# Substitutions in a minibinder against Pol polyprotein

The target is Pol polyprotein from Plakobranchidae.

Target sequence: MSSVRSSWPSSDQFLNKIREQTKSDPSFSCVMKYVLEGWPELKRDVKLAARNFFPIRGELSCWENILLKGGQIVVPFALREDILEKIHAGHLGVTKCKERAKQAVWWPRIASDICDKVSACHECTEK

Starting binder sequence: MSEEEKLERLIEEFRERFEKLYRKFKRELGEGGEEALEFYFIIYEAFIKLGDEVLERLRRRRRR

Here is the predicted structure of the unmutated complex.
Amino acid sequence: MSSVRSSWPSSDQFLNKIREQTKSDPSFSCVMKYVLEGWPELKRDVKLAARNFFPIRGELSCWENILLKGGQIVVPFALREDILEKIHAGHLGVTKCKERAKQAVWWPRIASDICDKVSACHECTEK
Amino acid sequence: MSEEEKLERLIEEFRERFEKLYRKFKRELGEGGEEALEFYFIIYEAFIKLGDEVLERLRRRRRR
Repeated sequence: MSSVRSSWPSSDQFLNKIREQTKSDPSFSCVMKYVLEGWPELKRDVKLAARNFFPIRGELSCWENILLKGGQIVVPFALREDILEKIHAGHLGVTKCKERAKQAVWWPRIASDICDKVSACHECTEK
Repeated sequence: MSEEEKLERLIEEFRERFEKLYRKFKRELGEGGEEALEFYFIIYEAFIKLGDEVLERLRRRRRR
């Protein structure tokens, strides 16, 4: 998806994109329902789309239709690549990219995705 | 502790962490890192704004 809005000139625009994509994401619709109404006691009873979130269910909350893990905004799938590009800007390597992501955003497998982004970057592998 | 108090505490803890790490990241980024720093600041503002919206809704709900 072309991200004409990848510049995100304001925090309002960022929040609106998160809300829009969170509503469209079938996993997030399912997770938000569990957060608001309660989770099954056993992981196997959780719908497959939400199962990756079961281990951290106690850290999840929903603020104004945005999913949070503690103090981190949970990013729906459609926006993850755009955010990886911003996190990786400056080509700081895996450790520093992870430090920046931890302060602001989260999603399942974010650590692996950061590693993959850095590993695929020609500039980071030369420097 | 009320939802309002928990939210106020979470926002304040986030602000304190952000200020420490913002200075660290700014020093470490050097040239070419301005886009990443701008993105980080945008996320910080978004989180604070989101928290304020929730606080306002909680306060209105109590009033009713």

All structures and binding effects described here are predicted by computation, and none has been measured.

## Step 1: L10->M + F39->N

What happens with methionine in the binder's first helix and asparagine in its second?

Result: The variant ranks lower, and the starting sequence remains the working design. Originally, binder L10 rests against target W63, and binder F39 against target W8, F14, I83 and K86. The variant has no reliable predicted pose. A small polar amide plausibly fills that largely hydrophobic site poorly, but M10 may also contribute.

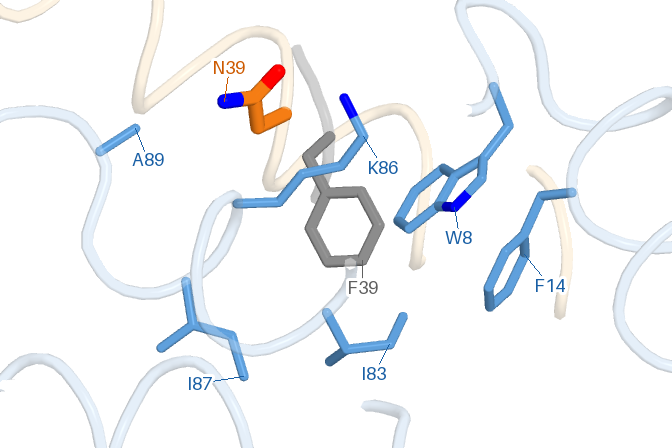
F39->N is shown with target W8, F14, I83, K86, I87 and A89, with the old side chain gray, the new one orange and target residues blue. In every panel, a dashed line is a polar contact in that particular model; the text goes by what most predictions agree on, which may be fewer bonds.

## Step 2: K20->R + L21->N

How does the design fare with arginine and asparagine side by side in the first helix?

Result: It ranks higher, and the pair enters the working design. Binder L21 only leans on target Q103, whereas N21 keeps that contact and adds a hydrogen bond. Neither lysine nor arginine at binder position 20 holds a steady target contact. The pairing of amides is the likelier explanation, though the substitutions are not tested separately.

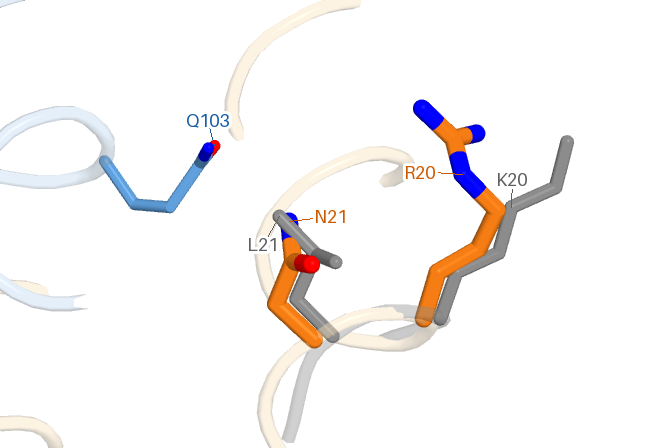
L21->N and K20->R are shown with target Q103.

## Step 3: L7->Q

What does a polar side chain do near the start of the first helix?

Result: The rank is about the same, so L7 stays. Binder Q7 lies against target W63 as leucine does, and also forms a hydrogen bond to it. That bond may merely repay the cost of drawing a polar group out of water.

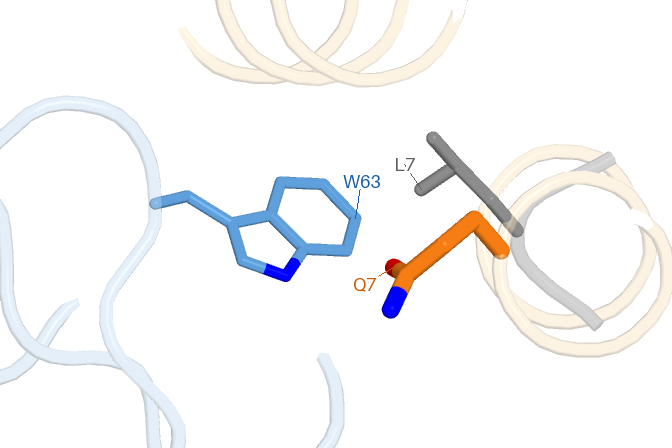
L7->Q is shown with target W63.

## Step 4: F14->M + E45->D

What follows from a flexible side chain in the first helix and a shorter acid in the second?

Result: The rank hardly moves, and neither substitution is kept. Binder F14 grazes target G71 and Q103, while M14 settles against G71. Binder E45 only brushes target S11, while D45 packs and hydrogen bonds there. Elsewhere, binder F25 gains contact with target Q103 and binder I42 with target S11, but binder R17 loses its hydrogen bond to Q103. These changes may offset one another.

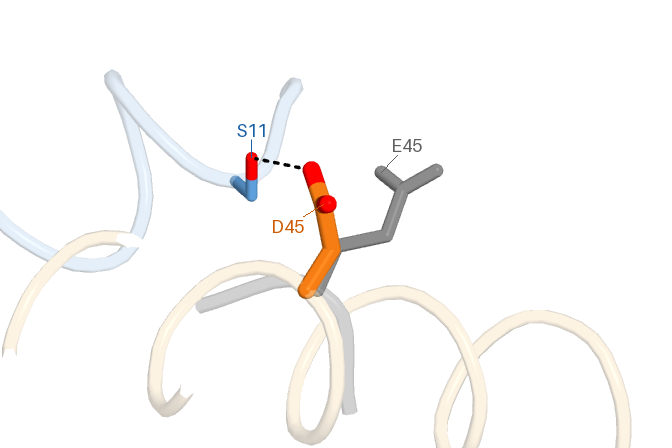
E45->D is shown with target S11.

## Step 5: F39->W

How does a larger aromatic side chain fare in the second helix?

Result: This design ranks far higher and becomes the working design. Binder F39 contacts target W8, I83 and K86. W39 keeps W8 and K86, leaves I83, and reaches I87 and R100. The broad indole probably fits better among the hydrophobic residues and the long stems of lysine and arginine.

The gain comes even though binder E35 loses its packing and salt bridge with target K86. Binder F25, I42 and R17 change contacts just as in step 4, where the rank held still, so they are unlikely to explain it.

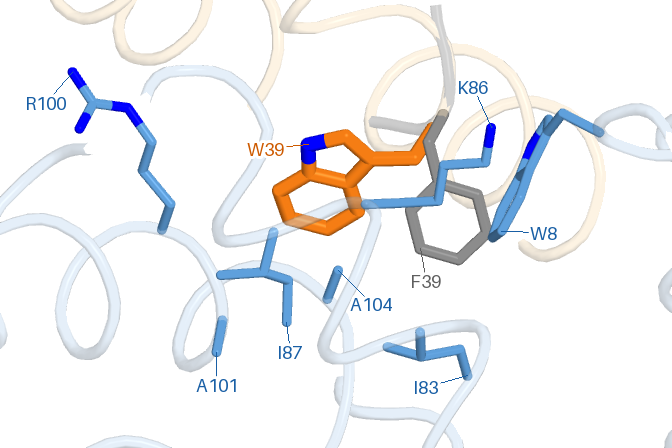
F39->W is shown with target W8, I83, K86, I87, R100, A101 and A104.

## Step 6: L10->Y + E28->R

What happens when the first helix receives a tyrosine and a charge reversal?

Result: The variant ranks far lower and is set aside. In the working design, binder L10 touches target W63, and binder E28 forms a salt bridge with target K96 while sitting near the like-charged target E99. No dependable pose emerges for the variant. Arginine could be repelled by K96, but this step cannot separate that from the effect of tyrosine.

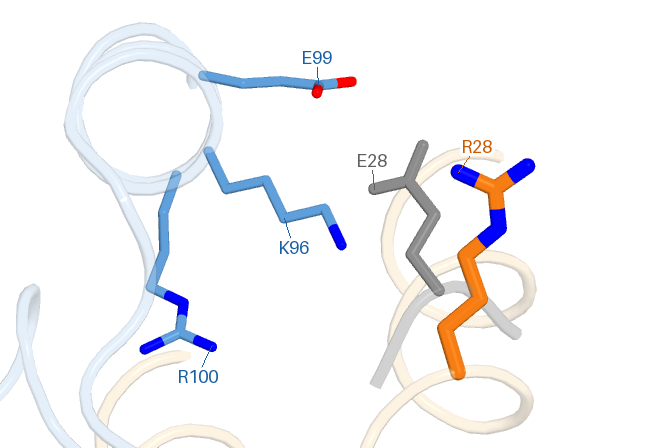
E28->R is shown with target K96, E99 and R100.

## Step 7: K24->L

How does leucine compare with lysine at this position in the first helix?

Result: Leucine ranks lower, so K24 stays. Binder K24 forms a salt bridge with target E99, whereas L24 finds no steady partner. Binder E28 also stops packing against target K96, although binder L29 gains contact with target R100. The lost charge pair is the simplest explanation.

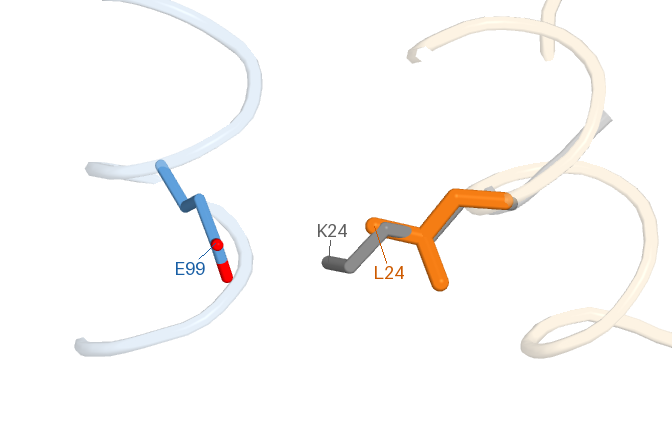
K24->L is shown with target E99.

## Step 8: N21->G

What is the effect of removing this side chain from the first helix?

Result: The design ranks lower, and N21 is retained. Binder G21 has neither the hydrogen bond nor the packing that asparagine offers target Q103. This supports a role for the amide, although glycine also tends to destabilize helices.

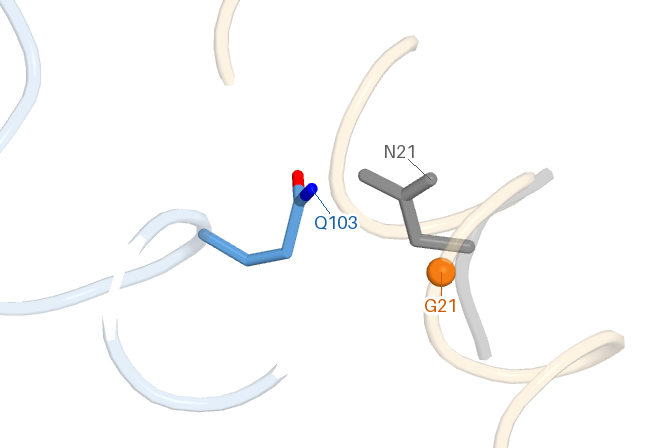
N21->G is shown with target Q103.

## Step 9: I42->L + E45->Y

What do leucine and tyrosine do about a turn apart in the second helix?

Result: Together they rank far lower, and both are dropped. Binder L42 keeps isoleucine's contacts with target W8 and S11 and adds P9 and S10. Binder Y45, like glutamate, scarcely reaches S11. Binder K49 loses its hydrogen bond to S11, which may matter, but the contacts do not explain so large a fall.

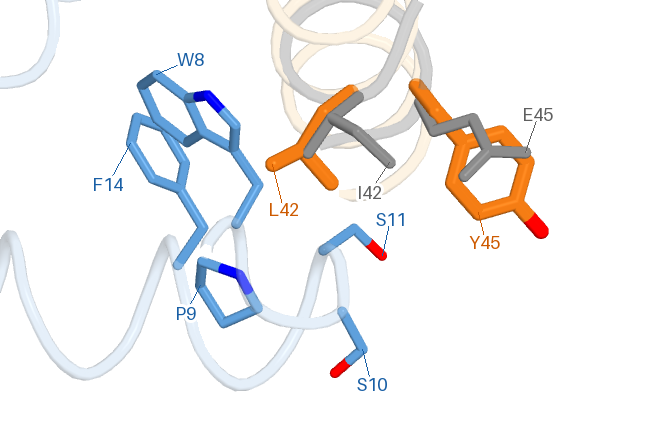
I42->L and E45->Y are shown with target W8, P9, S10, S11 and F14.

## Step 10: F25->D + L50->V

How does the design respond to an acid in the first helix and valine in the second?

Result: It ranks far lower, leaving the working design unchanged. Binder F25 lies across target E99, R100 and Q103, and D25 trades all of this for a salt bridge with target K96. Binder V50 keeps leucine's contacts with target W63, E64 and I66 and adds L15.

Among other shifts, the salt bridge from binder K24 to target E99 disappears, and binder Y40 leaves target Q103 and gains R100. Losing the ring at position 25 looks costly, though valine cannot be cleared.

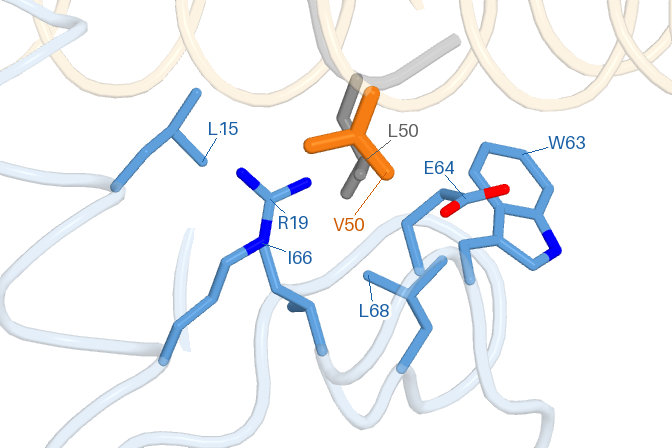
L50->V is shown with target L15, R19, W63, E64, I66 and L68.

## Step 11: E28->R

What does this charge reversal in the first helix do alone?

Result: Alone, it ranks far lower, so E28 stays. Binder R28 gains a salt bridge with target E99, but gives up the one with target K96 and puts a positive charge beside that lysine. Farther away, binder I42 and K49 lose contacts with target S11, while binder E38 and V54 pick up target W8 and E64, suggesting a shifted pose. Complementing K96 appears to matter more than complementing E99 here. This substitution could account for much of step 6.

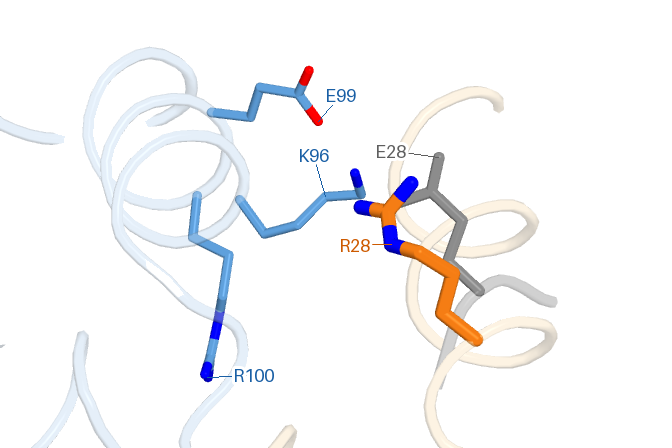
E28->R is shown with target K96, E99 and R100.

## Step 12: L10->R + L50->W

What comes of arginine in the first helix and tryptophan in the second?

Result: The pair ranks far lower and is not carried forward. Binder R10 lacks leucine's contact with target W63. Binder W50 still touches W63 but loses target E64 and I66. Binder F47 also leaves W63, and binder W39 and I42 leave target W8, with W39 gaining target A104. Such widespread change suggests that the binder is displaced, whether by the charge, the bulk or both.

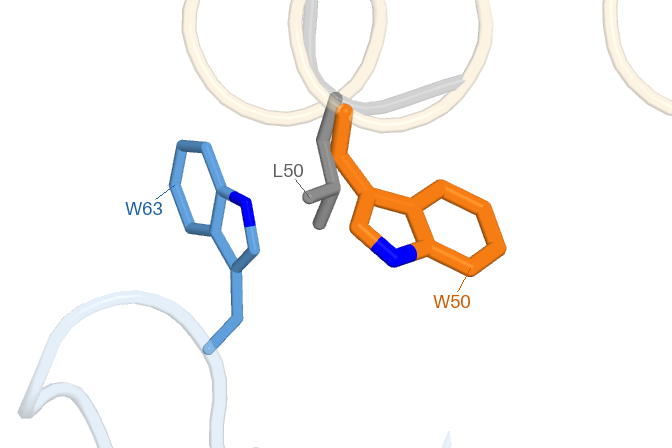
L50->W is shown with target W63, with the old binder laid onto the new pose.

## Step 13: L37->D + G51->W

How does the second helix take an acid and a large ring?

Result: The variant ranks far lower and is discarded. Beforehand, binder L37 only skims target R100, and binder G51 only skims target W63. Afterward, the pose is too uncertain to read. Tryptophan may not fit where glycine sits, or aspartate may weaken the helix.

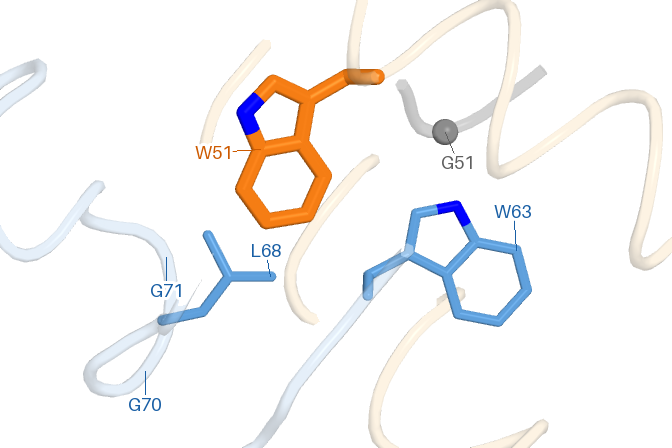
G51->W is shown with target W63, L68, G70 and G71.

## Step 14: L10->Y + F25->L

What happens when the first helix gains a ring at one position and loses one at another?

Result: The outcome is a far lower rank, and the working design stands. Binder L10 contacts target W63, and binder F25 covers target E99, R100 and Q103, but the variant cannot be placed with confidence. Both variants with Y10 lose a clear pose, and both that replace F25 fall sharply. Neither change is tested alone, so either could be responsible.

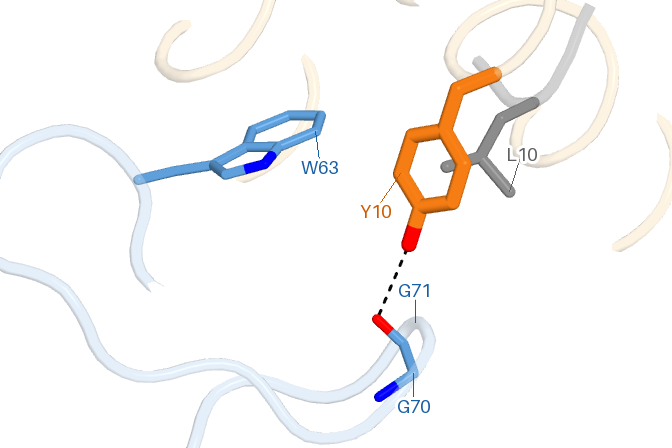
L10->Y is shown with target W63, G70 and G71.

## Step 15: L10->V

How does a smaller hydrophobic side chain fare here in the first helix?

Result: Valine ranks about level with leucine and is not adopted. Binder V10 makes only glancing contact with target W63, and binder E28 loses its packing against target K96. Leucine's contact with W63 apparently contributes little.

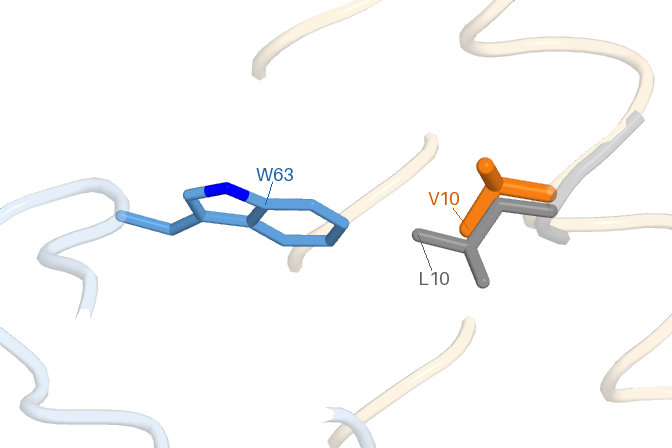
L10->V is shown with target W63.

## Step 16: I42->V

What does trimming a methyl group do in the second helix?

Result: There is little change in rank, and I42 stays. Binder V42 keeps contact with target W8 and exchanges target S11 for target F14. Both side chains branch at the beta carbon, which may let them sit similarly against W8.

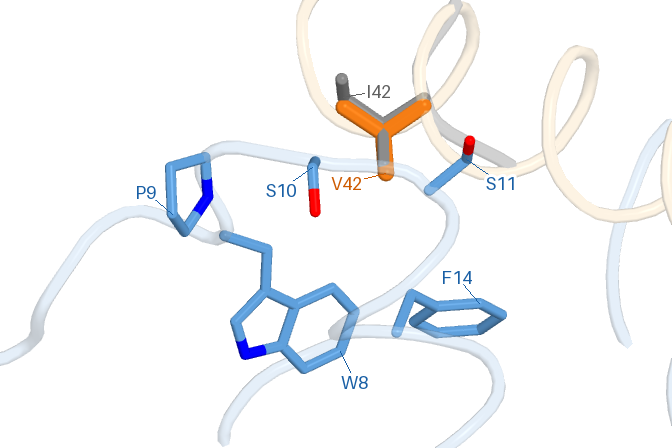
I42->V is shown with target W8, P9, S10, S11 and F14.

## Step 17: K6->R + L10->F

What do arginine and phenylalanine do early in the first helix?

Result: The pair ranks higher and joins the working design. Binder position 6 has no lasting target contact as lysine or arginine. Binder F10 lies against target W63, as leucine does, and binder F14 now packs against target G71. Contact between aromatic rings is a plausible benefit, though R6 may contribute. Tyrosine differs only by a hydroxyl, so its poor showings may reflect that group or the accompanying substitutions.

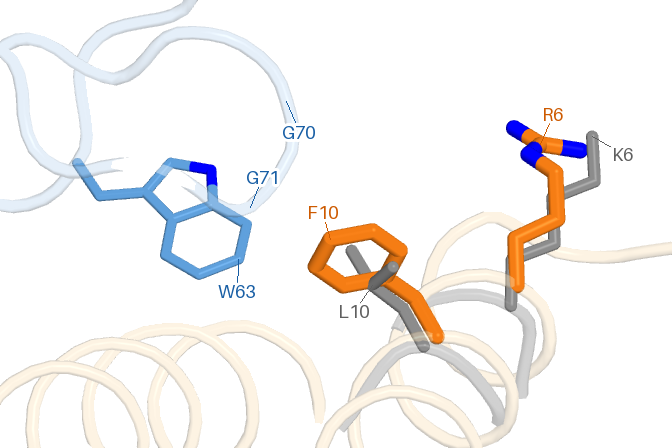
L10->F and K6->R are shown with target W63, G70 and G71.

## Step 18: A36->I + E38->Q

How do added bulk and a neutralized acid affect the start of the second helix?

Result: The design ranks far lower, and neither substitution is kept. Binder A36 and E38 have no steady target contacts in the working design, yet the variant yields no trustworthy pose. Isoleucine might crowd the interface or the binder's own helices, but the contacts offer no explanation.

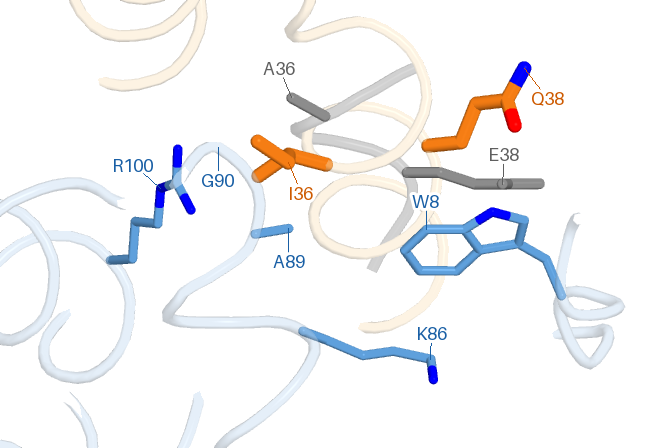
A36->I and E38->Q are shown with target W8, K86, A89, G90 and R100.

## Step 19: E38->Q + I42->L

What happens with glutamine and leucine a turn apart in the second helix?

Result: This combination ranks lower and is left out. Binder Q38 gains packing and a hydrogen bond with target W8, but binder L42 leaves W8 and S11 for target P9, S10 and F14. Binder K49 adds packing against target D12. Both variants containing L42 rank lower, which hints at a poor fit, although the same is true of Q38.

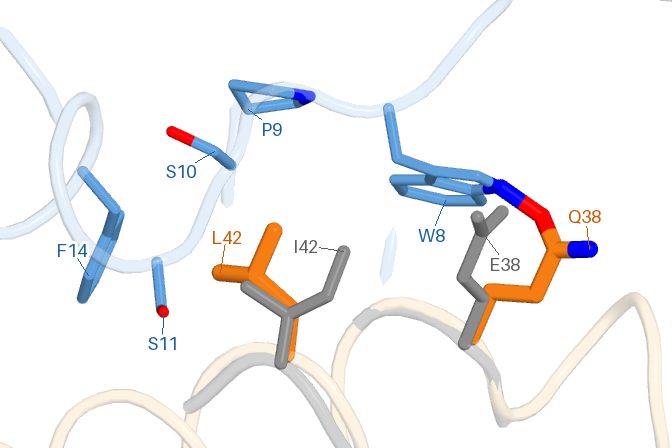
I42->L and E38->Q are shown with target W8, P9, S10, S11 and F14.

## The final design

The best design is the one from step 17, carrying K6->R + L10->F + K20->R + L21->N + F39->W. It ranks far higher than the start, and its interface is predicted with confidence.

Final sequence: MSEEERLERFIEEFRERFERNYRKFKRELGEGGEEALEWYFIIYEAFIKLGDEVLERLRRRRRR

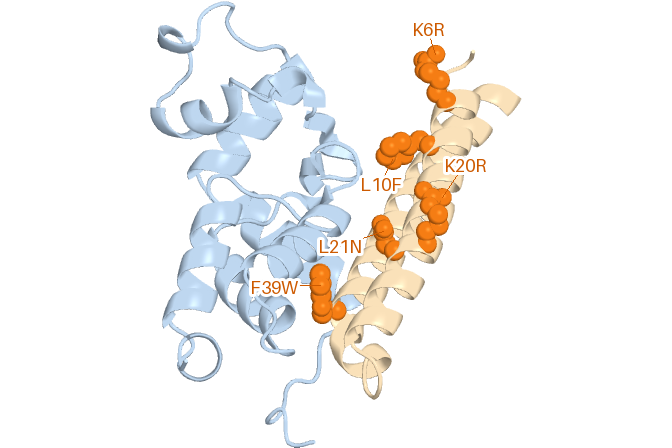
The whole final complex is shown with the target pale blue, the binder pale orange and the side chains that differ from the start as orange spheres.

## What this target wants from a binder

The predictions favor a hydrophobic, aromatic face with matched polar residues around it. The clearest preference is for tryptophan at binder position 39, against target W8, K86, I87 and R100. Beside it, isoleucine or valine at binder position 42 suits target W8. Binder Y40, I43, A46 and F47 extend this face over target A104, F14, L15 and W63, though they are never varied.

Near target W63, the favored design has phenylalanine at binder position 10 and leucine at 50, while position 7 accepts leucine or glutamine. Binder F25 spans target E99, R100 and Q103. The evidence for F10, F25 and L50 comes from paired substitutions and is less certain.

Among polar residues, the predictions favor an amide at binder position 21 for target Q103, a positive charge at 24 for target E99, and an acid at 28 for target K96 and R100. Binder K49, E53 and R57 form untested salt bridges with target D12, R19 and E64.

The predictions argue directly against glycine at binder position 21, leucine at 24 and arginine at 28. More tentatively, they disfavor tyrosine or arginine at 10, asparagine at 39, leucine at 42, and added bulk at 36, 50 or 51. A new hydrogen bond or salt bridge does not by itself ensure better predicted binding, especially when it comes at the cost of existing packing or charge pairs.